Biochemist: The target is a RES domain-containing protein, with this sequence: MDCYRIVLRTHAATPLGFGQGAGRWNSRLHPVIYASSSVSLAMTEYLCIKGHALLESPWSLLTYRVQGDIPYLETDSLPKGWDTRPYALISQQLGDDWQRRQTSVALKVPSARLLLSAYPREHNVVLNPFHPEFLSKVKVKAVEDLYFHLNNWATGKSNPVR

The starting antibody Fv, numbered sequentially along each chain, is: VH: EVQLVESGGGLVQPGRSLRLSCAASGFDFEYYIMHWVRQVPGKGLEWVSGILPDGSPIGYVKSVKGRFTISRDNAKNSLYLQMNSLRAEDTALYYCVKLLFYEDDTEDFHSWGQGTLVTVSS VL: DIQMTQSPSTLSASVGDRVTITCRASQSIFEAVAWYQQKPGKAPKFLIYKASSLARGTPSRFSGSGDGTEFSLTISSLQPDDFATYYCLELYQPLFTFGQGTKVEIK

This is the structural model for those sequences.
């Protein structure tokens, strides 16, 4: 399956690079890669995280091809509070455990930005770059410039940038 | 400012052991993957090993597997390389390296120590 | 594993010359290549990332190009400080592969 990740354009220098920070499904000691099942979900995730700052930087879209079946995190396995904003330790512990056990190269997880009823139809993908099969199963399919085309509502004037 | 200071090199006989150390400062060492890279005099650079923030090794170059062990002590901001059963071909300058592979480290891509020389000779 | 093949192994040049060093990857790595400079007795110095982007402090006479499998480093007007060994490095995957190096010597 294909999955999609947005990075700063300079970070496309390392297309299989990973974040140093914690996220919803990892602590800082267990680095992972976050991607999404669609470009639109990846853009939605980034808009929610960066907000207005999104327009101040040049971005790249990474397309990964992940070979083989990717397991889903079952909704019955979701800990209470997994979807809180900001994220909390409970979902991080689940993701750290998955990453440390090396049970799969990737894991499909629900997005806290979408209704749970959209899962697993729409999902995020967590990749373990330290899994023994990572380099054989995960390929970079494309690296492309990504432009966010938003109306300039912050100035109180409608000025279409195109 | 990132600083990496290697120590523990020296002259040793084949079959002996050495332990290299690297003292790190100027960054949150405990959250970074760290590496050892070596350079045989007059030759190119060779990656030796890397280690995850949690202390799990990434791997080893084929010629040192089973003989070398990478480790870290995050409380002391220190990286180590235990080198056992040393051979003449292990003679090299050993660098402690913080290499860019984190998407959020855009201004300090790669930092190298000064190196510590290991000479394996009878 | 990705192999990086660098050429030439040695290049003789004079101050003011334009020099070009090439590096070939065994598979497409997009723009995921860096260039390093190393002088005798010194640690390698980071020059270029993402094929063509200058690292902080890299003089403007250095330039890089390439995408996919073929990459080059060019010094537009060689200075006395540029006599050194140059390495390419692939940054596509978490394991690192260096080119063999190119020594730039005084003619």
């Amino acid at each position: 399956m294909d999955c999609y990740r947005i990075v700063l354009r300079t970070h496309a220098a390392t297309p299989l690079g990973f974040g140093q920070g914690a996220g919803r499904w990892n602590s800082r000691l267990h680095p992972v890669i976050y991607a999404s099942s669609s470009v639109s979900l990846a853009m939605t995730e980034y808009l929610c995280i960066k907000g207005h700052a999104l327009l101040e930087s040049p971005w790249s879209l990474l397309t990964y091809r992940v070979q083989g079946d990717i397991p889903y995190l079952e909704t019955d396995s979701l800990p209470k509070g997994w979807d809180t904003r900001p994220y909390a330790l409970i979902s991080q512990q689940l993701g750290d455990d998955w990453q440390r056990r090396q049970t799969s190269v990737a894991l499909k997880v629900p997005s806290a930005r979408l209704l749970l009823s959209a899962y697993p139809r729409e999902h995020n993908v967590v990749l373990n770059p330290f899994h023994p099969e990572f380099l054989s199963k995960v390929k970079v399919k494309a690296v492309e410039d990504l432009y966010f085309h938003l109306n300039n509502w912050a100035t109180g004037k409608s000025n279409p940038v195109r | 400012e990132v600083q990496l200071v290697e120590s523990g090199g020296g002259l040793v006989q084949p079959g002996r052991s050495l332990r290299l150390s690297c003292a790190a400062s100027g960054f949150d060492f405990e959250y970074y993957i760290m590496h050892w890279v070596r350079q045989v005099p007059g030759k190119g650079l060779e990656w030796v090993s890397g280690i995850l923030p949690d202390g799990s090794p990434i791997g080893y170059v084929k010629s040192v597997k089973g003989r070398f062990t990478i480790s870290r002590d995050n409380a002391k901001n220190s990286l180590y390389l235990q080198m056992n059963s040393l051979r003449a071909e292990d003679t090299a300058l050993y660098y402690c390296v913080k290499l860019l592979f984190y998407e959020d480290d855009t201004e300090d891509f790669h930092s190298w120590g000064q190196g510590t020389l290991v000479t394996v000779s009878s | 594993d990705i192999q990086m093949t660098q050429s030439p192994s040695t290049l003789s040049a004079s101050v003011g010359d334009r020099v070009t060093i090439t590096c070939r990857a065994s598979q497409s790595i997009f723009e995921a290549v860096a260039w390093y400079q190393q002088k005798p007795g010194k640690a390698p110095k980071f020059l270029i990332y993402k094929a063509s982007s200058l690292a902080r402090g890299t003089p403007s006479r250095f330039s890089g190009s390439g995408d996919g499998t073929e990459f080059s480093l060019t010094i537009s007007s060689l200075q006395p400080d540029d006599f050194a060994t140059y390495y390419c490095l692939e940054l596509y995957q978490p394991l690192f592969t260096f080119g063999q190096g190119t020594k730039v010597e005084i003619k």

Structural biologist: All the structures and binding outcomes discussed here are computed predictions rather than measurements.

Biochemist: What does light-chain P94V do?

Structural biologist: The modelled interface improves, and this mutant becomes the baseline. Pro94, in CDR-L3, only grazes target Leu135, whereas valine packs against target Phe18 and Phe130. A branched hydrophobic side chain plausibly suits that aromatic pair. The pose also shifts, with heavy-chain Tyr102 gaining a hydrogen bond to the backbone of target Thr14 and heavy-chain Tyr32 losing one to target Gln20, so the benefit may not be entirely local.

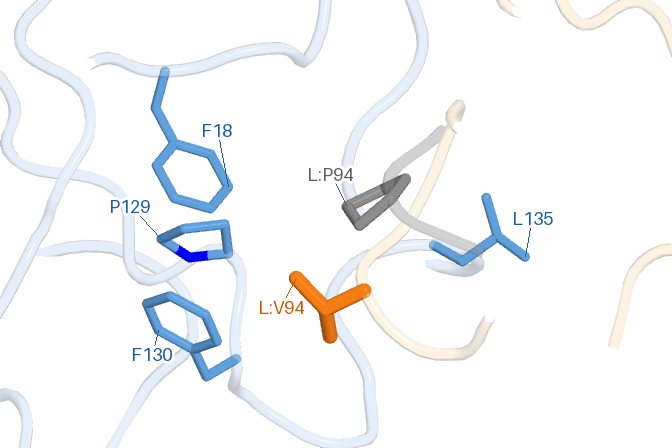
Light-chain P94V, old side chain gray and new one orange, with target Phe18, Pro129, Phe130 and Leu135 in blue. Here and below, any dashes link polar atoms that lie close in one sampled model; only those that persist from model to model count as bonds in the text.

Biochemist: How about heavy-chain Y32F, in CDR-H1?

Structural biologist: It is inferior by the score, so the baseline stands. Tyrosine makes only glancing contact with target Gln20, while phenylalanine, lacking the hydroxyl, rests against it. Light-chain Gln93 also picks up target Leu135. These added contacts don't explain the decline.

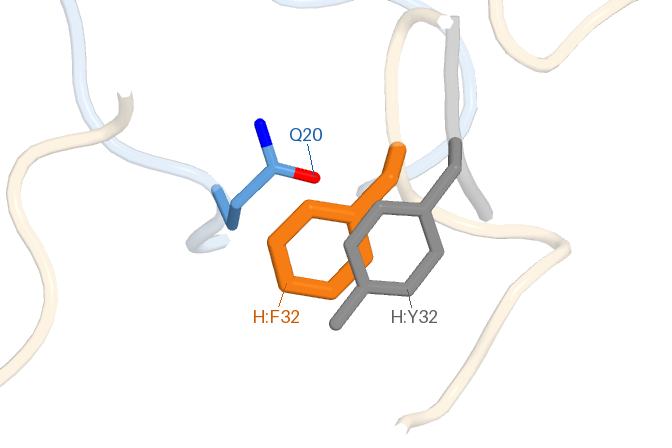
Heavy-chain Y32F beside target Gln20.

Biochemist: And light-chain Y92W?

Structural biologist: That substitution is computed to be unfavorable and is dropped. In CDR-L3, Tyr92 lies against target Leu16 and Leu135. Tryptophan keeps the first but trades the second for target Pro15 and Val140, and heavy-chain Tyr102 loses its hydrogen bond to target Thr14. The larger ring may disturb the surrounding fit.

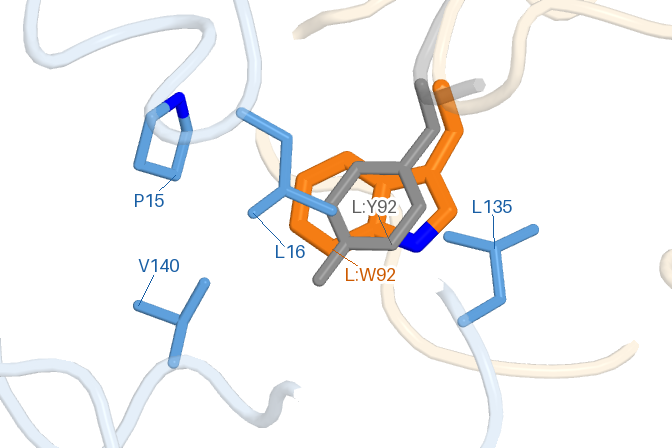
Light-chain Y92W with target Pro15, Leu16, Leu135 and Val140.

Biochemist: What happens with heavy-chain Y32F/L52I plus light-chain E31K?

Structural biologist: This mutant is superior by the score, and all three substitutions enter the baseline. Heavy-chain Phe32 packs against target Gln20, and Ile52, in CDR-H2, meets target Phe130 as leucine did. Light-chain Lys31, in CDR-L1, preserves glutamate's packing and backbone hydrogen bond with target Ala13 despite the reversed charge.

Elsewhere, heavy-chain Asp54 gains a backbone hydrogen bond with target Leu29 and light-chain Tyr92 reaches target Pro15, while heavy-chain Tyr102 loses hydrogen bonds to target Thr14 and Gly17. No single substitution can take the credit.

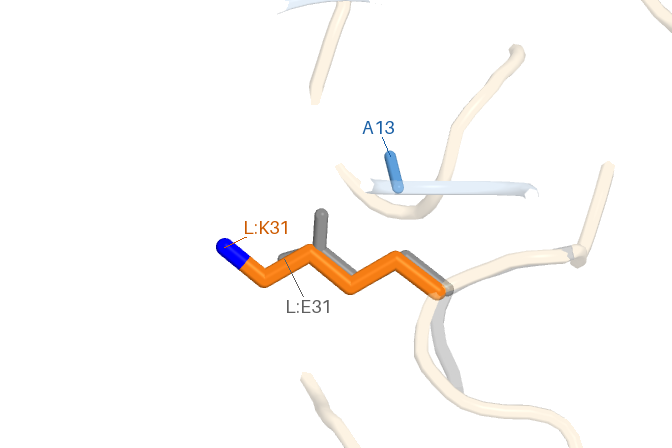
Light-chain E31K beside target Ala13.

Biochemist: What about heavy-chain F101L, in CDR-H3?

Structural biologist: The modelled interface is essentially unchanged, and the baseline keeps phenylalanine. The ring only brushes target Thr14, and leucine is similarly loose against target Thr14, Gly17 and Phe18. An aromatic ring seems dispensable here.

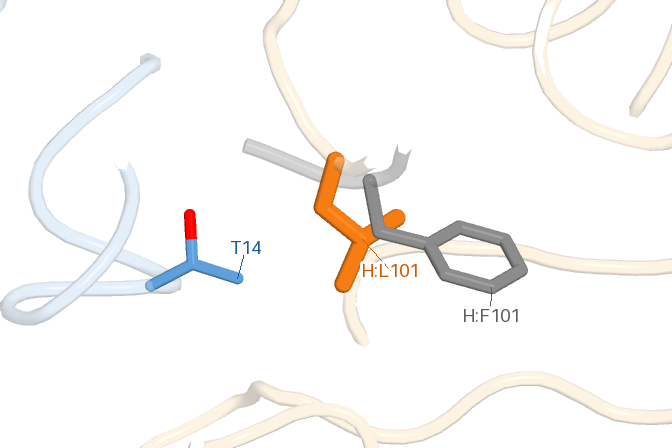
Heavy-chain F101L near target Thr14.

Biochemist: Take heavy-chain E30D/D54N/F101P with light-chain F30L. How does that fare?

Structural biologist: The modelled interface deteriorates sharply, and the mutant is discarded. It has no reliable pose, so only the old contacts can guide us. Heavy-chain Asp54 hydrogen-bonds with target Leu29 and His30, and light-chain Phe30 covers target Pro15, Val140 and Val143. Heavy-chain Glu30 and Phe101 make marginal contact. Leucine might cover that hydrophobic patch less fully, or proline might distort CDR-H3, but the effects can't be separated.

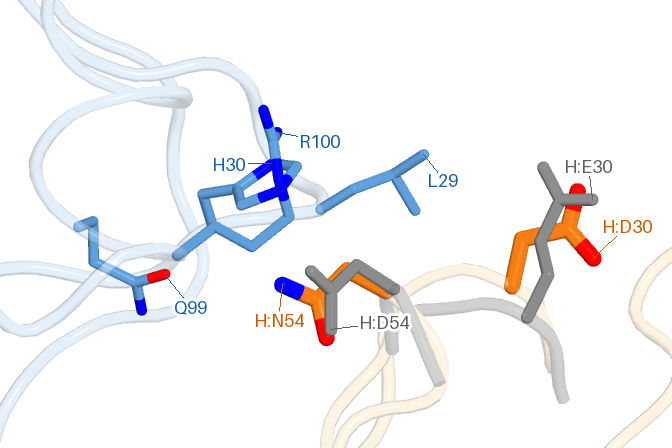
Heavy-chain E30D/D54N with target Leu29, His30, Gln99 and Arg100.

Biochemist: And heavy-chain Y31E with light-chain K50Y/Y92F?

Structural biologist: It is far inferior by the score and isn't kept. In the baseline, heavy-chain Tyr31 lies against target Arg28 and Leu29. Light-chain Lys50, in CDR-L2, hydrogen-bonds to the backbone of target Thr10, and light-chain Tyr92 contacts target Pro15, Leu16, Leu135 and Val140. Changing all three sites may remove too much support, although the mutant's placement is too uncertain to show which contacts fail.

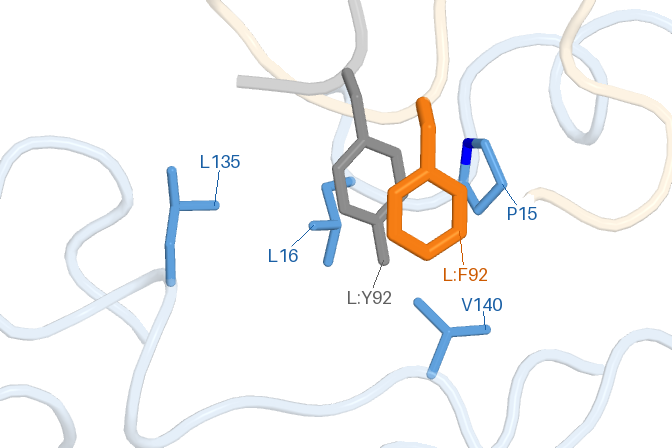
Light-chain Y92F with target Pro15, Leu16, Leu135 and Val140.

Biochemist: What comes of heavy-chain D54E with light-chain I29D/K31R?

Structural biologist: The combination is computed to be strongly unfavorable, so the baseline holds. No dependable pose emerges. Lengthening heavy-chain Asp54 could spoil its fit with target Leu29 and His30. Light-chain Ile29 hardly reaches target Ala13, but a charge there might unsettle the loop that carries Lys31 and its backbone bond to that alanine. Both explanations are conjecture.

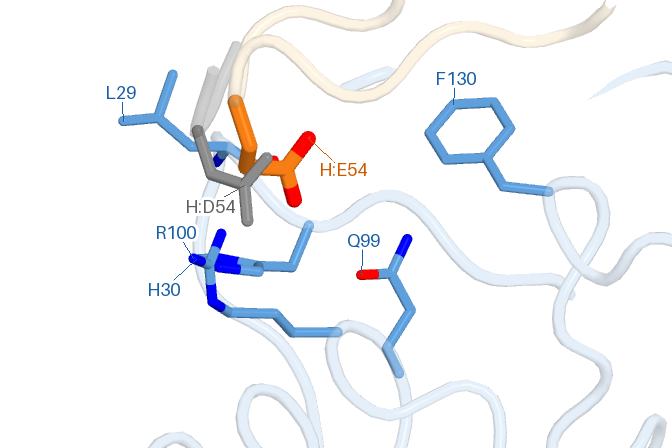
Heavy-chain D54E with target Leu29, His30, Gln99, Arg100 and Phe130.

Biochemist: How does heavy-chain I33L compare?

Structural biologist: It is about level by the score and isn't adopted. Both isomers pack against target Phe18 and Phe130 from CDR-H1, suggesting that the aromatic pair accepts either branching pattern.

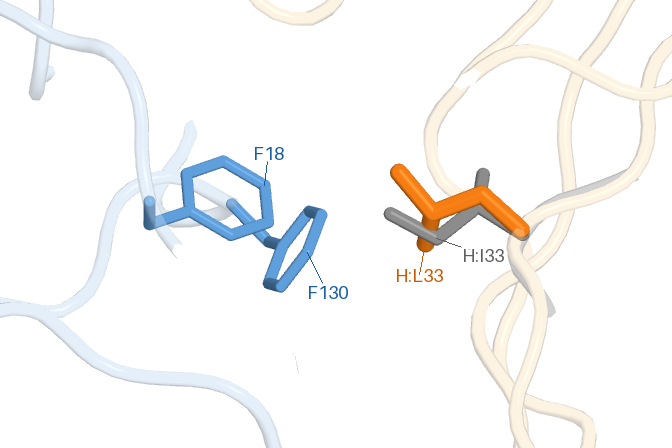
Heavy-chain I33L beside target Phe18 and Phe130.

Biochemist: What if heavy-chain F32Y restores the tyrosine?

Structural biologist: That is computed to be roughly neutral, and Phe32 stays. Either ring now rests on target Gln20, and with tyrosine, heavy-chain Phe101 also meets target Gly17. The earlier preference for tyrosine apparently depends on the surrounding sequence.

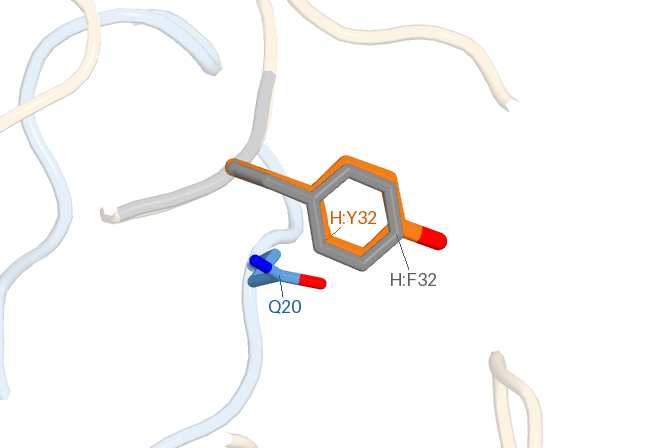
Heavy-chain F32Y beside target Gln20.

Biochemist: What about heavy-chain Y31R/D54S with light-chain K50H/Y92V?

Structural biologist: The modelled interface deteriorates greatly, and none of these is retained. Heavy-chain Arg31 loses tyrosine's contact with target Leu29 and brings a positive charge close to target Arg28. Light-chain Val92 merely skims target Leu16, where tyrosine spanned a hydrophobic patch. Packing is also lost at target Gln20, Leu135 and Val143. Heavy-chain Ser54 and light-chain His50 preserve their predecessors' contacts, so charge repulsion and lost coverage are the likelier causes, though neither is isolated.

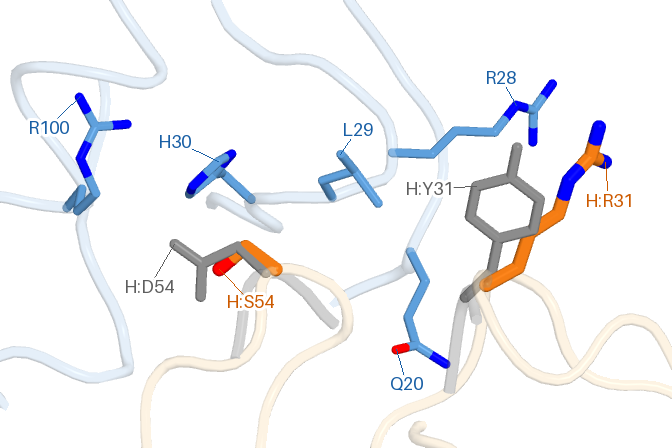
Heavy-chain Y31R/D54S with target Gln20, Arg28, Leu29, His30 and Arg100.

Biochemist: And light-chain A32Q, in CDR-L1?

Structural biologist: By the score it is far inferior, so alanine remains. Alanine sits against target Thr14. Glutamine keeps that contact, adds target Pro15 and hydrogen-bonds to the backbone of target Leu16. However, heavy-chain Tyr102 comes away from target Gly17 and Phe18, and light-chain Lys50 moves from target Ala13 to Thr14. The longer side chain probably crowds this loop of the target, at a cost its new hydrogen bond can't repay.

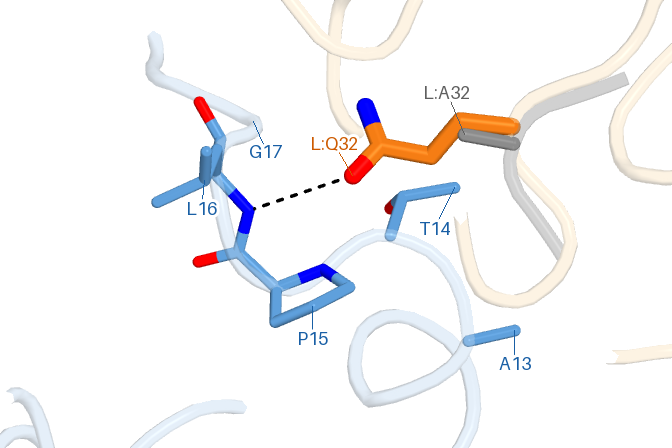
Light-chain A32Q with target Ala13, Thr14, Pro15, Leu16 and Gly17.

Biochemist: How does heavy-chain I33Y with light-chain F30K/V94R turn out?

Structural biologist: It is computed to be highly unfavorable and is set aside. The mutant can't be placed with confidence. In the baseline, heavy-chain Ile33 and light-chain Val94 share target Phe18 and Phe130, while light-chain Phe30 covers target Pro15, Val140 and Val143. I suspect these nonpolar surfaces accommodate lysine and arginine poorly, since burying a charge is costly, and the tyrosine may add crowding.

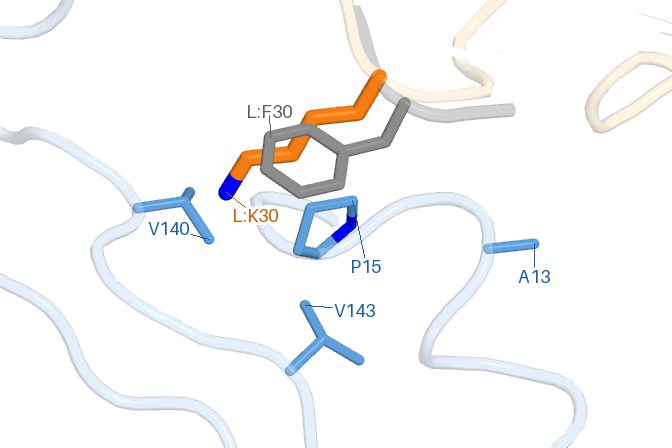
Light-chain F30K, laid onto the baseline pose, with target Ala13, Pro15, Val140 and Val143.

Biochemist: What of heavy-chain I52E/Y102E with light-chain F30Y?

Structural biologist: Here the modelled interface deteriorates severely, leaving the baseline in place. There is no trustworthy pose. Heavy-chain Ile52 ordinarily contacts target Phe130, and heavy-chain Tyr102 contacts target Gly17 and Phe18, so the glutamates would face aromatic rings that offer no countercharge. Light-chain Tyr30 would add a hydroxyl near target Val140 and Val143. Any of these could contribute.

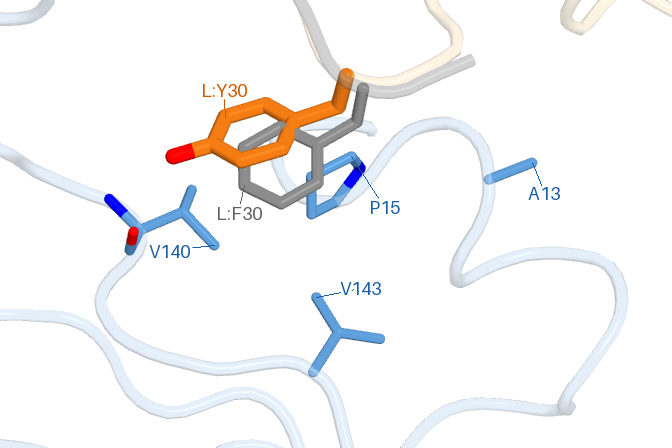
Light-chain F30Y, laid onto the baseline pose, with target Ala13, Pro15, Val140 and Val143.

Biochemist: What does heavy-chain Y31Q/F32M/I58Y/Y102P do?

Structural biologist: It is comparable by the score and isn't carried forward. On the heavy chain, Gln31 hydrogen-bonds to target Arg28 but gives up target Leu29, and Met32 loosens contact with target Gln20. Tyr58 meets target Phe130 as isoleucine did, while Pro102 contacts target Thr14 instead of Gly17 and Phe18. Heavy-chain Glu103 gains a salt bridge with target Arg5. The gains and losses may cancel.

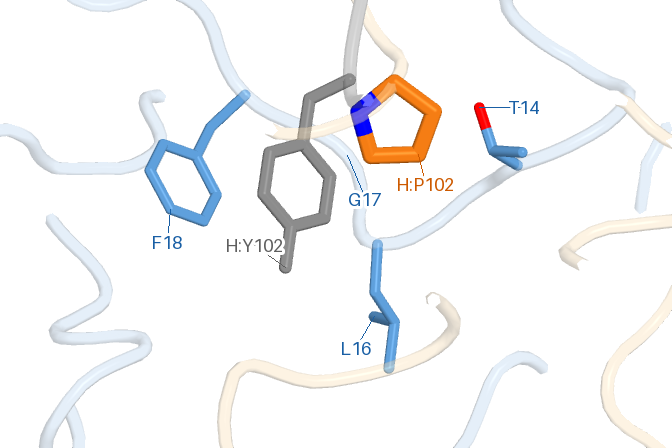
Heavy-chain Y102P with target Thr14, Leu16, Gly17 and Phe18.

Biochemist: And heavy-chain E103T?

Structural biologist: The modelled interface holds steady, and the baseline keeps glutamate. This CDR-H3 residue only skirts target His11, Gly19 and Gln20. Threonine just brushes target His11, and light-chain Val94 gains contact with target Pro129. With no salt bridge at this position in the baseline, there seems to be little to lose.

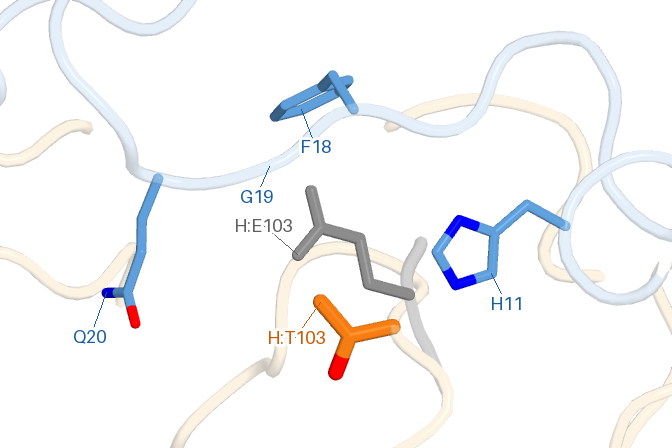
Heavy-chain E103T with target His11, Phe18, Gly19 and Gln20.

Biochemist: How about heavy-chain F32I/I33L/F101L with light-chain Q93G?

Structural biologist: This mutant is computed to be favorable and becomes the baseline. Heavy-chain Ile32 maintains packing against target Gln20, as heavy-chain Leu33 does against target Phe18 and Phe130. Heavy-chain Leu101 now settles onto target Gly17 and Phe18, whereas phenylalanine only grazed target Thr14. Light-chain Gly93, like glutamine, scarcely reaches target Leu135, and light-chain Ile2 loses contact with that leucine.

Heavy-chain I33L and F101L are each neutral alone, so the gain presumably comes from the other substitutions or from the combination.

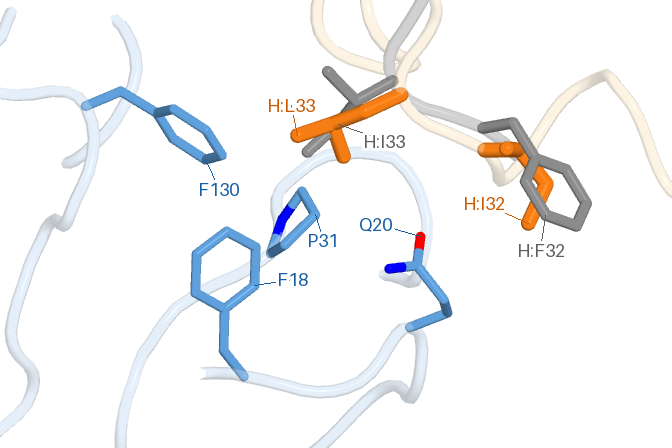
Heavy-chain F32I/I33L with target Phe18, Gln20, Pro31 and Phe130.

Biochemist: Which design comes out best overall?

Structural biologist: That latest baseline, which is far superior to the start by the score and has a confidently predicted interface. Relative to the start, it carries heavy-chain Y32I/I33L/L52I/F101L and light-chain E31K/Q93G/P94V.

Its sequence is: VH: EVQLVESGGGLVQPGRSLRLSCAASGFDFEYILMHWVRQVPGKGLEWVSGIIPDGSPIGYVKSVKGRFTISRDNAKNSLYLQMNSLRAEDTALYYCVKLLLYEDDTEDFHSWGQGTLVTVSS VL: DIQMTQSPSTLSASVGDRVTITCRASQSIFKAVAWYQQKPGKAPKFLIYKASSLARGTPSRFSGSGDGTEFSLTISSLQPDDFATYYCLELYGVLFTFGQGTKVEIK

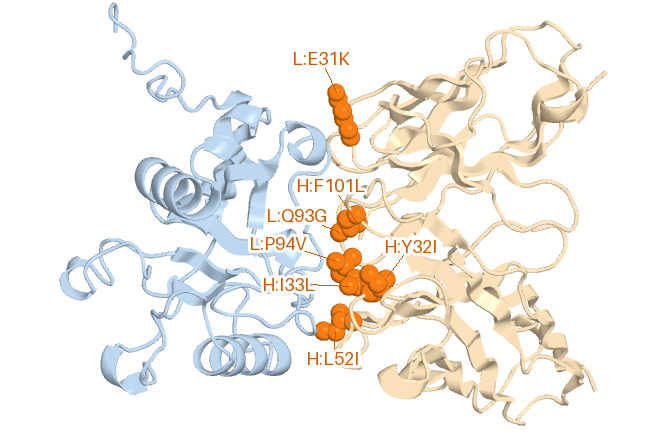
The whole final complex, with the target pale blue, the binder pale orange and side chains that differ from the start as orange spheres.

Biochemist: So what does this target want from a binder?

Structural biologist: The predictions favor hydrophobic coverage of two patches. Around target Phe18 and Phe130, they favor aliphatic side chains: heavy-chain Leu33, Ile52, Ile58 and Leu101, together with light-chain Val94, the only substitution that helps on its own. Across target Pro15, Leu16, Leu135, Val140 and Val143, they favor the aromatic light-chain Phe30 and Tyr92, with tyrosine preferred to tryptophan at the latter.

They also favor a small residue at light-chain position 32, against target Thr14. The best model has hydrogen bonds to the target's backbone from light-chain Lys31 and Lys50 and heavy-chain Asp54 and Tyr102. Those from Lys31 and Asp54 use the binder's own backbone, so they may depend more on loop shape than on charge. Heavy-chain Tyr31 covers target Arg28 and Leu29, although both it and heavy-chain Tyr102 are replaceable in one combination, and heavy-chain position 103 tolerates threonine.

The predictions argue against glutamine's bulk at light-chain position 32. More tentatively, because the evidence comes from combined substitutions, they argue against charges facing either hydrophobic patch, a positive charge beside target Arg28, and shrinking light-chain Tyr92.